# Helical Minibinder Variants Against a Bacterial Glycosyl Transferase Family 1 Protein

Target sequence: MLPNLVTGFQGEPADIRDLQLPERYWLAVGTREPRKNIPWFVAAWQAARQQSPDVPELVLIGAPEHLPSELRAVHGLHFLNDLSDSQLHGVYRQAQRLWQPSYAEGFGLPVIEALSVGTPVAVASGSALDEITPAGSPRFSPTDSAALSQLMVQLASAPPEDPAPLKAWAAGYAEDAYRQRFNELLEELK

Starting binder: SLQAEKDALQRSYRIFFYGQLAYFDSLMRALRAALREGGSPDSPEAREARRVLLPKLLASYGEMERGSAAYNRRLAEIERRMAAQ

Predicted complex (target, then binder):
Amino acid sequence: MLPNLVTGFQGEPADIRDLQLPERYWLAVGTREPRKNIPWFVAAWQAARQQSPDVPELVLIGAPEHLPSELRAVHGLHFLNDLSDSQLHGVYRQAQRLWQPSYAEGFGLPVIEALSVGTPVAVASGSALDEITPAGSPRFSPTDSAALSQLMVQLASAPPEDPAPLKAWAAGYAEDAYRQRFNELLEELK
Amino acid sequence: SLQAEKDALQRSYRIFFYGQLAYFDSLMRALRAALREGGSPDSPEAREARRVLLPKLLASYGEMERGSAAYNRRLAEIERRMAAQ
Repeated sequence: MLPNLVTGFQGEPADIRDLQLPERYWLAVGTREPRKNIPWFVAAWQAARQQSPDVPELVLIGAPEHLPSELRAVHGLHFLNDLSDSQLHGVYRQAQRLWQPSYAEGFGLPVIEALSVGTPVAVASGSALDEITPAGSPRFSPTDSAALSQLMVQLASAPPEDPAPLKAWAAGYAEDAYRQRFNELLEELK
Repeated sequence: SLQAEKDALQRSYRIFFYGQLAYFDSLMRALRAALREGGSPDSPEAREARRVLLPKLLASYGEMERGSAAYNRRLAEIERRMAAQ
């Protein structure tokens, strides 16, 4: 039997208590690549935290050395790197929301990974991210920091989202799901 | 280690697959939009969309199927080596 591509993470999440993360946090991935737009995103998050104490702390997956030095020791900002897949699974699962501020992406794998474990997302509009993100998930302009800060303040006090529709959306990216969509299209074209 | 090889293979395959899937889905949307614009599956717009987009869609589907087959072969090889441990 050939193994199927499984959406998101393989296996169980690791216990991540040793990472000593805050109880509530938002997550973003990638510190190395400029297209990930992380310094801009962090600046908007800092502004949002000044406006509301409800804005969670921020966890970045990536080495701090790739960011400007003034961002490496910001209060409430945490860096993780060299995580195993099971640790990464745990970090995604416990996050309150994954933010993807990239202004250019080939796919946006972190979005599907977060949704697969029921973690809500918010994405920069105008790229491939629009296509893989549920219509009900928040969008923001990757060039309007004031609007992003306002969205952050709004989402900081929003009620928890039901994880089931998010997981169902991510399941549509499983190997058998795209085959089914393709076959349905072919039947429509007959 | 073999576990590290397996983890790397699975991660790289997810990146490949979801990149290809994004392209595949963009073609699906473009074709469906063209079919709706024409108002009929037999309209000139629908026939042109099938002529231009369907071959690209089939090629994209083929790339995903070949990538999956290659991934499954490499995964099976790694797992056989792990079992021989």

The target is a glycosyl transferase family 1 domain-containing protein from Pseudomonadota. Its site combines a nonpolar patch (F107, L109, I112), acidic side chains (D85, E113, E131) and a helical face running from E175 to L189. The 85-residue binder covers this surface with two helices. All structures and binding effects described here come from computation, not measurement.

## 1. D25→L and E65→L

Binder D25, on the first helix, forms a salt bridge with target R181. Binder E65, on the second, pairs with target R179 and hydrogen-bonds to target Y178.

Replacing both with leucine is predicted to weaken binding, and the start remains the running best. The variant cannot be placed reliably on the target. Lost polar contacts may contribute, but neither mutation can be blamed individually.

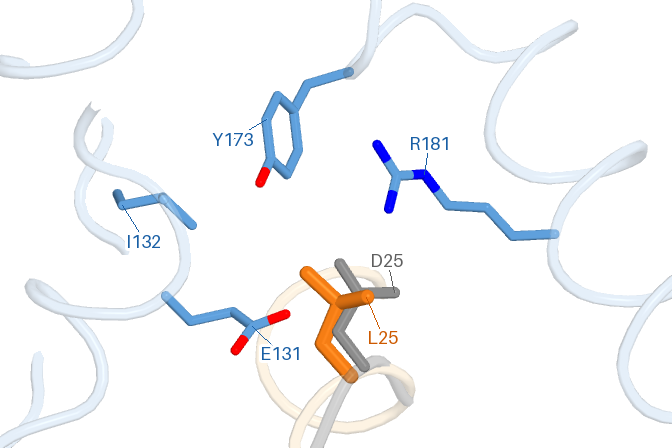
D25→L is shown with the old side chain in gray, the new in orange, and target E131, I132, Y173 and R181 in blue. Only one of the repeated predictions is pictured each time, with dashes for its possible hydrogen bonds; the text counts only contacts that most of the models share.

## 2. F24→I and L57→F

Binder F24 rests against target Y178 and F182, and binder L57 reaches the same F182 from the second helix.

The variant ranks lower and is set aside. Its binding geometry is uncertain, though moving an aromatic ring from one helix to the other plausibly spoils the fit around target F182.

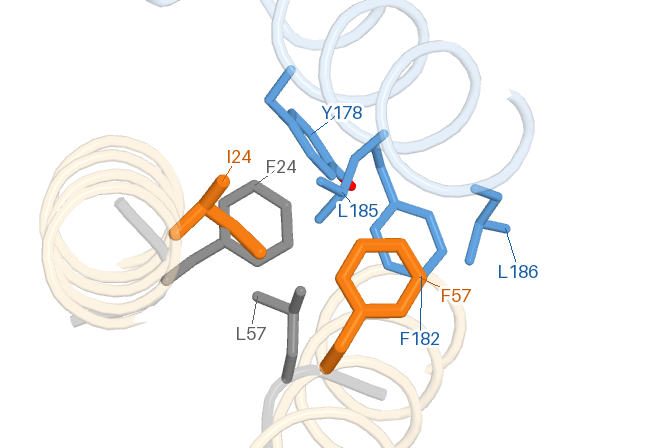
L57→F and F24→I are overlaid on the earlier design's pose, beside target Y178, F182, L185 and L186.

## 3. F17→K and L35→V

On the first helix, binder F17 lies against target E175 and Y178, while binder L35 touches target L189.

This pair underperforms in silico and is dropped. No dependable arrangement emerges; a charge in place of a packed ring could be costly, as could valine's shorter reach.

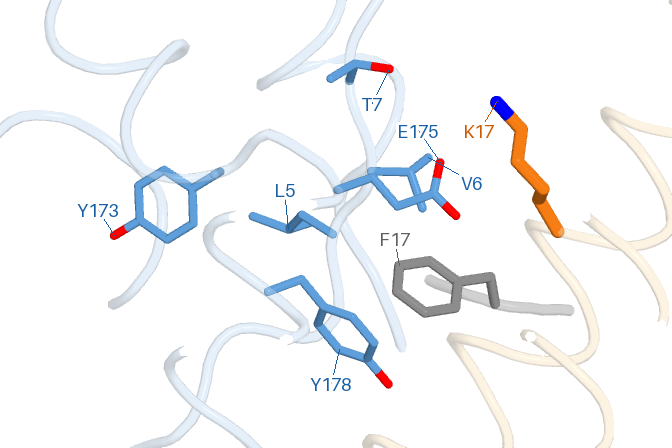
F17→K appears among target L5, V6, T7, Y173, E175 and Y178.

## 4. L31→W and M64→Y

Binder L31 contacts target L185 from the first helix, and binder M64 contacts target Y178 from the second.

The result is a far better predicted binder and becomes the running best. The new W31 spans target L185, E188 and L189, hydrogen-bonding to the glutamate. Binder Y64 keeps target Y178 and adds hydrogen bonds to target E175 and R179. Large rings bearing polar groups probably suit this mixed nonpolar and charged face, although their separate contributions are unknown.

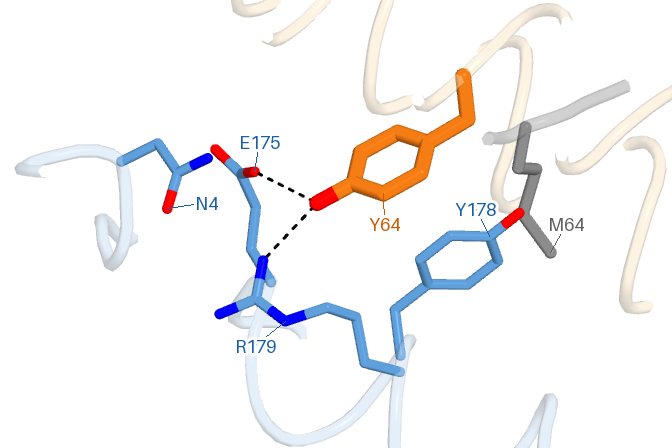
M64→Y is drawn with target N4, E175, Y178 and R179.

## 5. Y18→T and R29→H

Binder Y18, midway along the first helix, covers target F107, L109 and I112 and hydrogen-bonds to the backbone of target G8. Binder R29 pairs with target E131.

Together the mutations are predicted to impair binding, and neither is kept. Binder T18 reaches only target F107, and binder H29 replaces the salt bridge with a hydrogen bond and packing. Reduced nonpolar coverage, weaker charge pairing or both may be responsible.

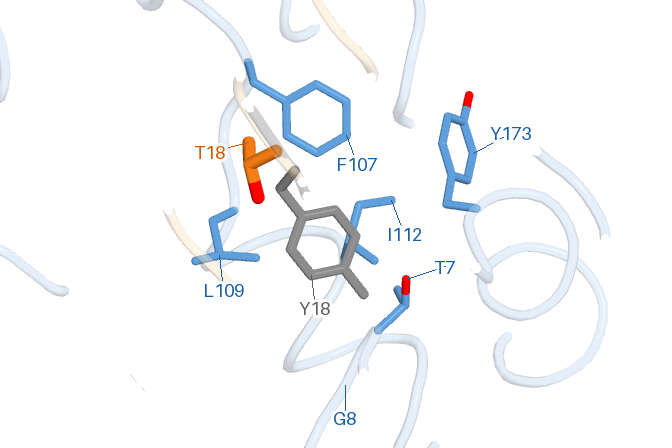
Y18→T is shown near target G8, F107, L109 and I112.

## 6. R14→K and Y64→H

Binder R14 forms salt bridges with target D85 and E113. Binder Y64 engages target E175, Y178 and R179.

The variant ranks about the same, so the running best stands. Binder K14 loses target D85 but keeps target E113 and gains a hydrogen bond to the backbone of target G8. Binder H64 releases target R179, which pairs with binder E65 instead. These exchanges may roughly cancel.

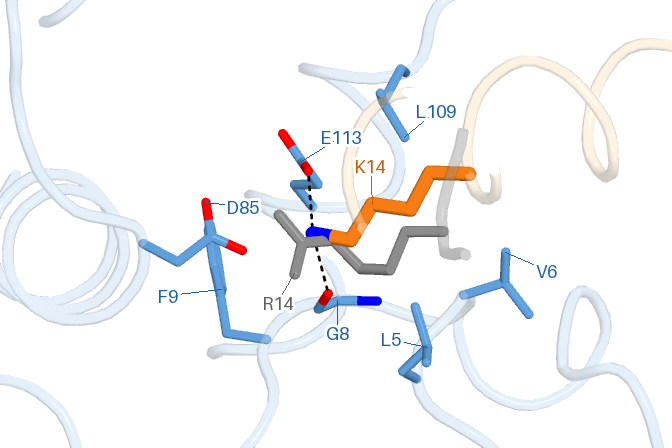
R14→K appears with target V6, G8, D85, L109 and E113.

## 7. D7→E

Near the beginning of the first helix, binder D7 touches target D85.

This mutation alone is predicted to strengthen binding greatly and is carried forward. Binder E7 hydrogen-bonds to target S84 and S86 and to the backbone of target D85 and S86. With the charge unchanged, the likely cause is reach: an extra methylene brings the carboxylate to the start of a target helix, where backbone NH groups are typically free.

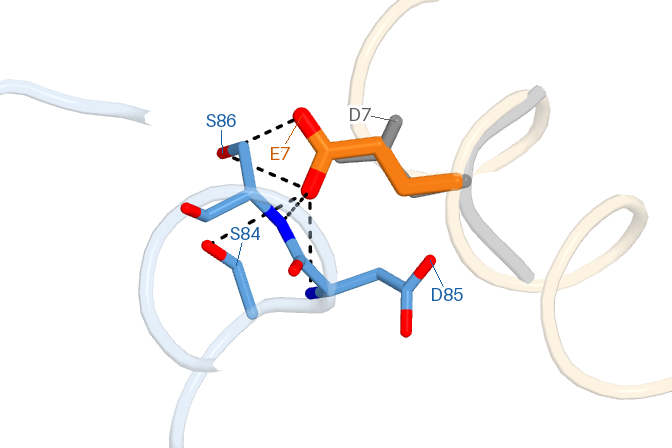
D7→E is drawn beside target S84, D85 and S86.

## 8. Q10→R and F24→M

Binder Q10 only grazes the target's own Q10. Binder F24 sits among target Y178, R181, F182 and L185.

The variant ranks far lower and is discarded. Binder R10 now lies against target Q10, but binder M24 misses target L185, and binder E7 loses its hydrogen bonds to target S86. Taken with round 2, this suggests that position 24 favors a broad ring, though neither round changes it alone.

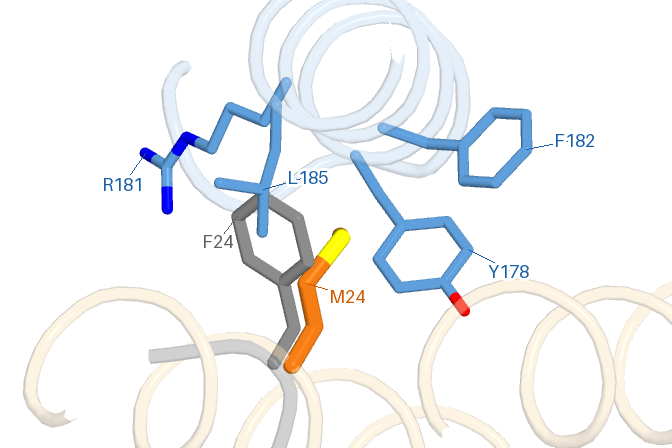
F24→M is shown against target Y178, R181, F182 and L185.

## 9. A22→G and D25→L

Binder A22 touches target F107, and a helical turn away binder D25 pairs with target R181.

The combination outperforms the running best in silico and replaces it. Binder G22 hardly meets target F107, while binder L25 trades the salt bridge for packing against target F107 and Y173. Covering these rings may outweigh the lost ion pair. The same leucine features in round 1, so its partner mutation or the intervening changes presumably account for the difference.

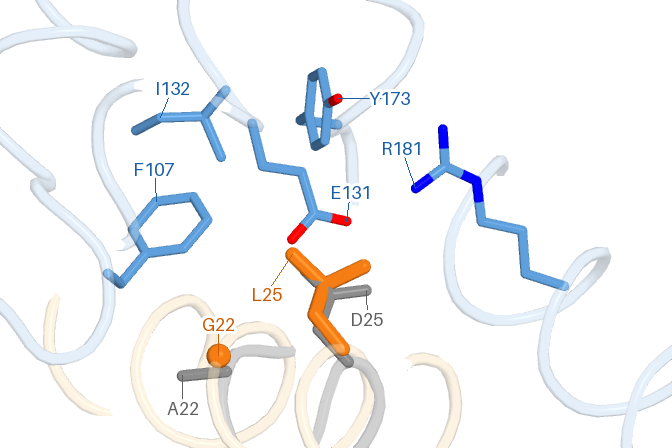
D25→L and A22→G appear with target F107, E131, I132, Y173 and R181.

## 10. F17→K and L25→H

Binder F17 now nestles among target V6, A174, E175 and Y178, and binder L25 covers target F107 and Y173.

The variant is a far poorer predicted binder and is not retained. Binder K17 makes only glancing contacts, binder H25 loses target Y173, and the whole binder shifts, breaking hydrogen bonds at its E7. Polar replacements at these packed positions seem to unsettle distant contacts too.

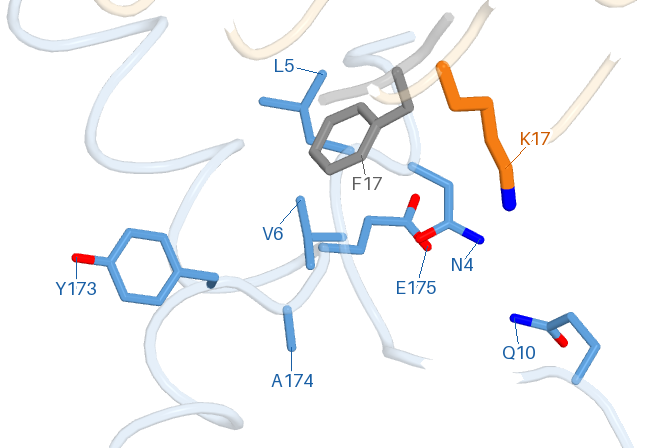
F17→K is drawn with target N4, L5, V6, Q10, A174 and E175.

## 11. L54→F and Y61→R

On the second helix, binder L54 meets target L189, and binder Y61 meets target Y178 and F182.

Predicted binding is essentially unchanged, and the running best stays. Binder F54 extends across target L186, L189 and K190, whereas binder R61 retains only target F182. Packing gained at one position may offset packing lost at the other.

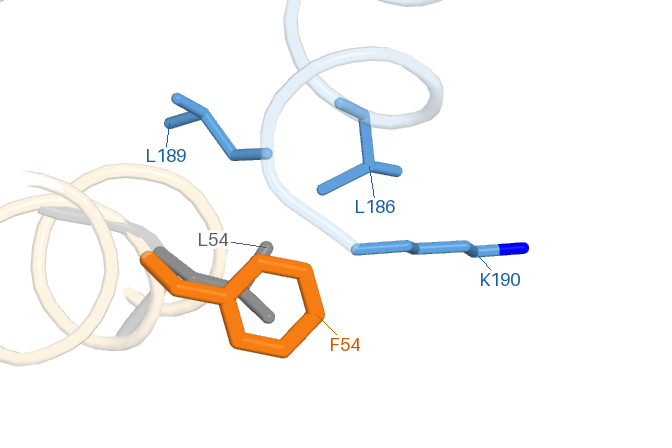
L54→F is shown beside target L186, L189 and K190.

## 12. F17→V and Y61→E

Binder F17 and Y61 both contact target Y178, the former also reaching target V6, A174 and E175, the latter target F182.

These mutations are predicted to weaken binding sharply and are left behind. Binder V17 touches only target L5, and binder E61 touches target L2 and F182. Withdrawing both rings from target Y178 is a plausible cause.

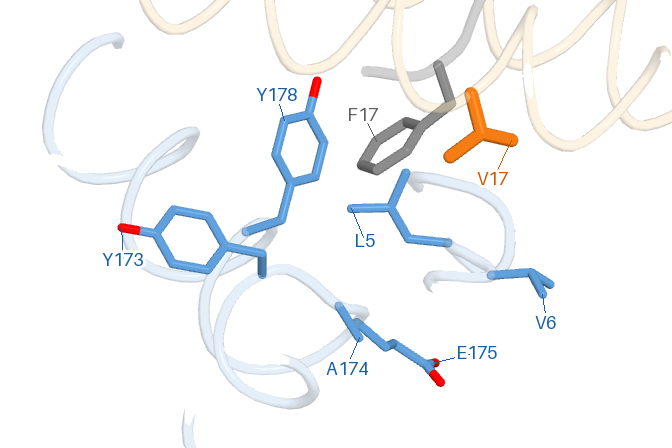
F17→V appears among target L5, V6, A174, E175 and Y178.

## 13. F17→H

This round changes only binder F17, which links target V6 to target A174, E175 and Y178.

Histidine ranks lower, so phenylalanine stays. Binder H17 keeps most neighbors and hydrogen-bonds to the backbone of target Y173, but loses target Y178. In line with the lysine and valine variants, the position appears to favor a large nonpolar ring over an added hydrogen bond.

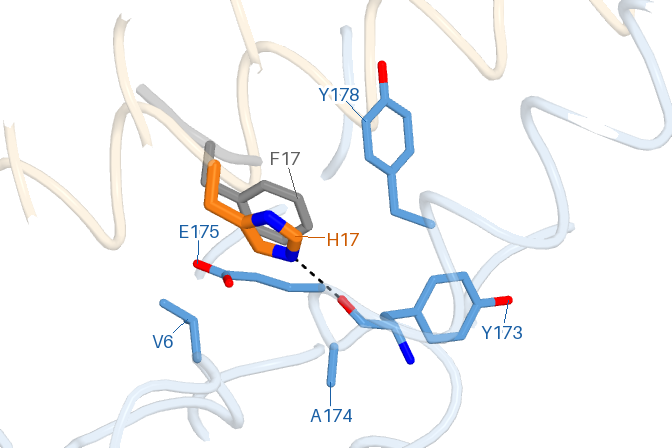
F17→H is drawn with target V6, Y173, A174, E175 and Y178.

## 14. R14→N

Binder R14 bridges target D85 and E113, leans on target F9 and hydrogen-bonds to target Q10.

The mutation is predicted to impair binding and is not adopted. Binder N14 hydrogen-bonds to target Q10 and the target G8 backbone, but the salt bridges vanish, as do some hydrogen bonds from binder E7. Since lysine is tolerated in round 6, length and positive charge probably matter here.

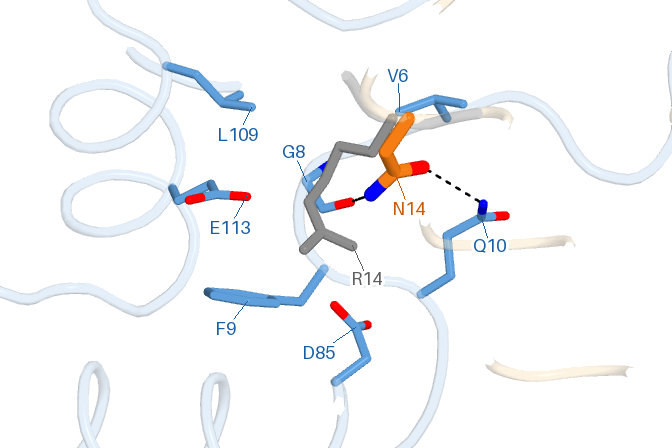
R14→N is shown near target G8, F9, Q10, D85 and E113.

## 15. Y18→M and R50→K

Binder Y18 contacts target V6, F107, L109 and I112. On the second helix, binder R50 touches target L189 and hydrogen-bonds to the backbone of target E188.

The variant underperforms in silico and is dropped. Binder M18 keeps the nonpolar patch but loses target V6, and binder K50 lacks the backbone hydrogen bond. Either loss could explain the decline.

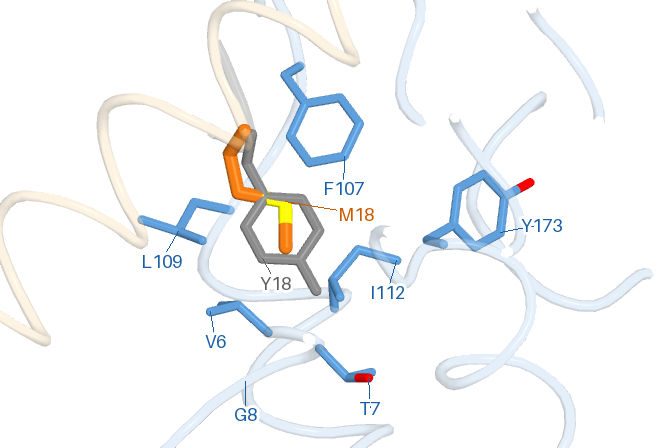
Y18→M appears with target V6, F107, L109 and I112.

## What the target favors

The overall best design, from round 9, carries D7→E, A22→G, D25→L, L31→W and M64→Y, and is a far better predicted binder than the start.

Final binder: SLQAEKEALQRSYRIFFYGQLGYFLSLMRAWRAALREGGSPDSPEAREARRVLLPKLLASYGEYERGSAAYNRRLAEIERRMAAQ

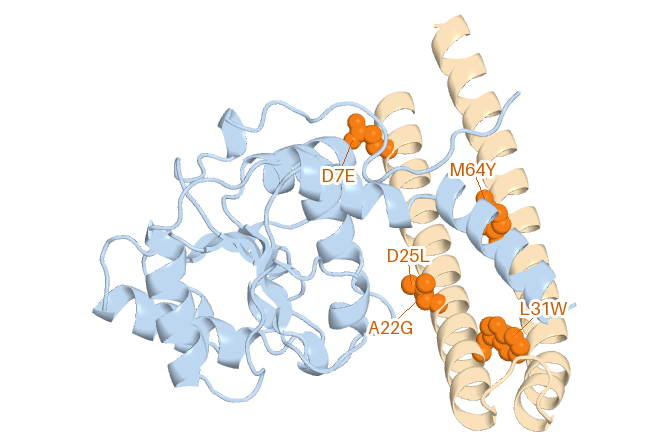
The final complex shows the target in pale blue and the binder in pale orange, with side chains that differ from the start as orange spheres.

The predictions favor a first helix that begins with polar anchors: glutamate at 7 for target S84 to S86, and a long cation at 14 for the acidic region around target E113. A nonpolar core follows, with binder F17 and F24 against target Y178, and binder Y18 and L25 over target F107. Along the target's last helix, they favor binder W31 and Y64, which combine packing with hydrogen bonding. These two are supported as a pair, as are binder G22 and L25.

The predictions argue against shortening position 7, neutralizing 14, or placing small or polar residues at 17. Less certainly, they disfavor removing the rings at 18 and 24. Binder positions 54 and 61 appear more tolerant, at least of phenylalanine and arginine together.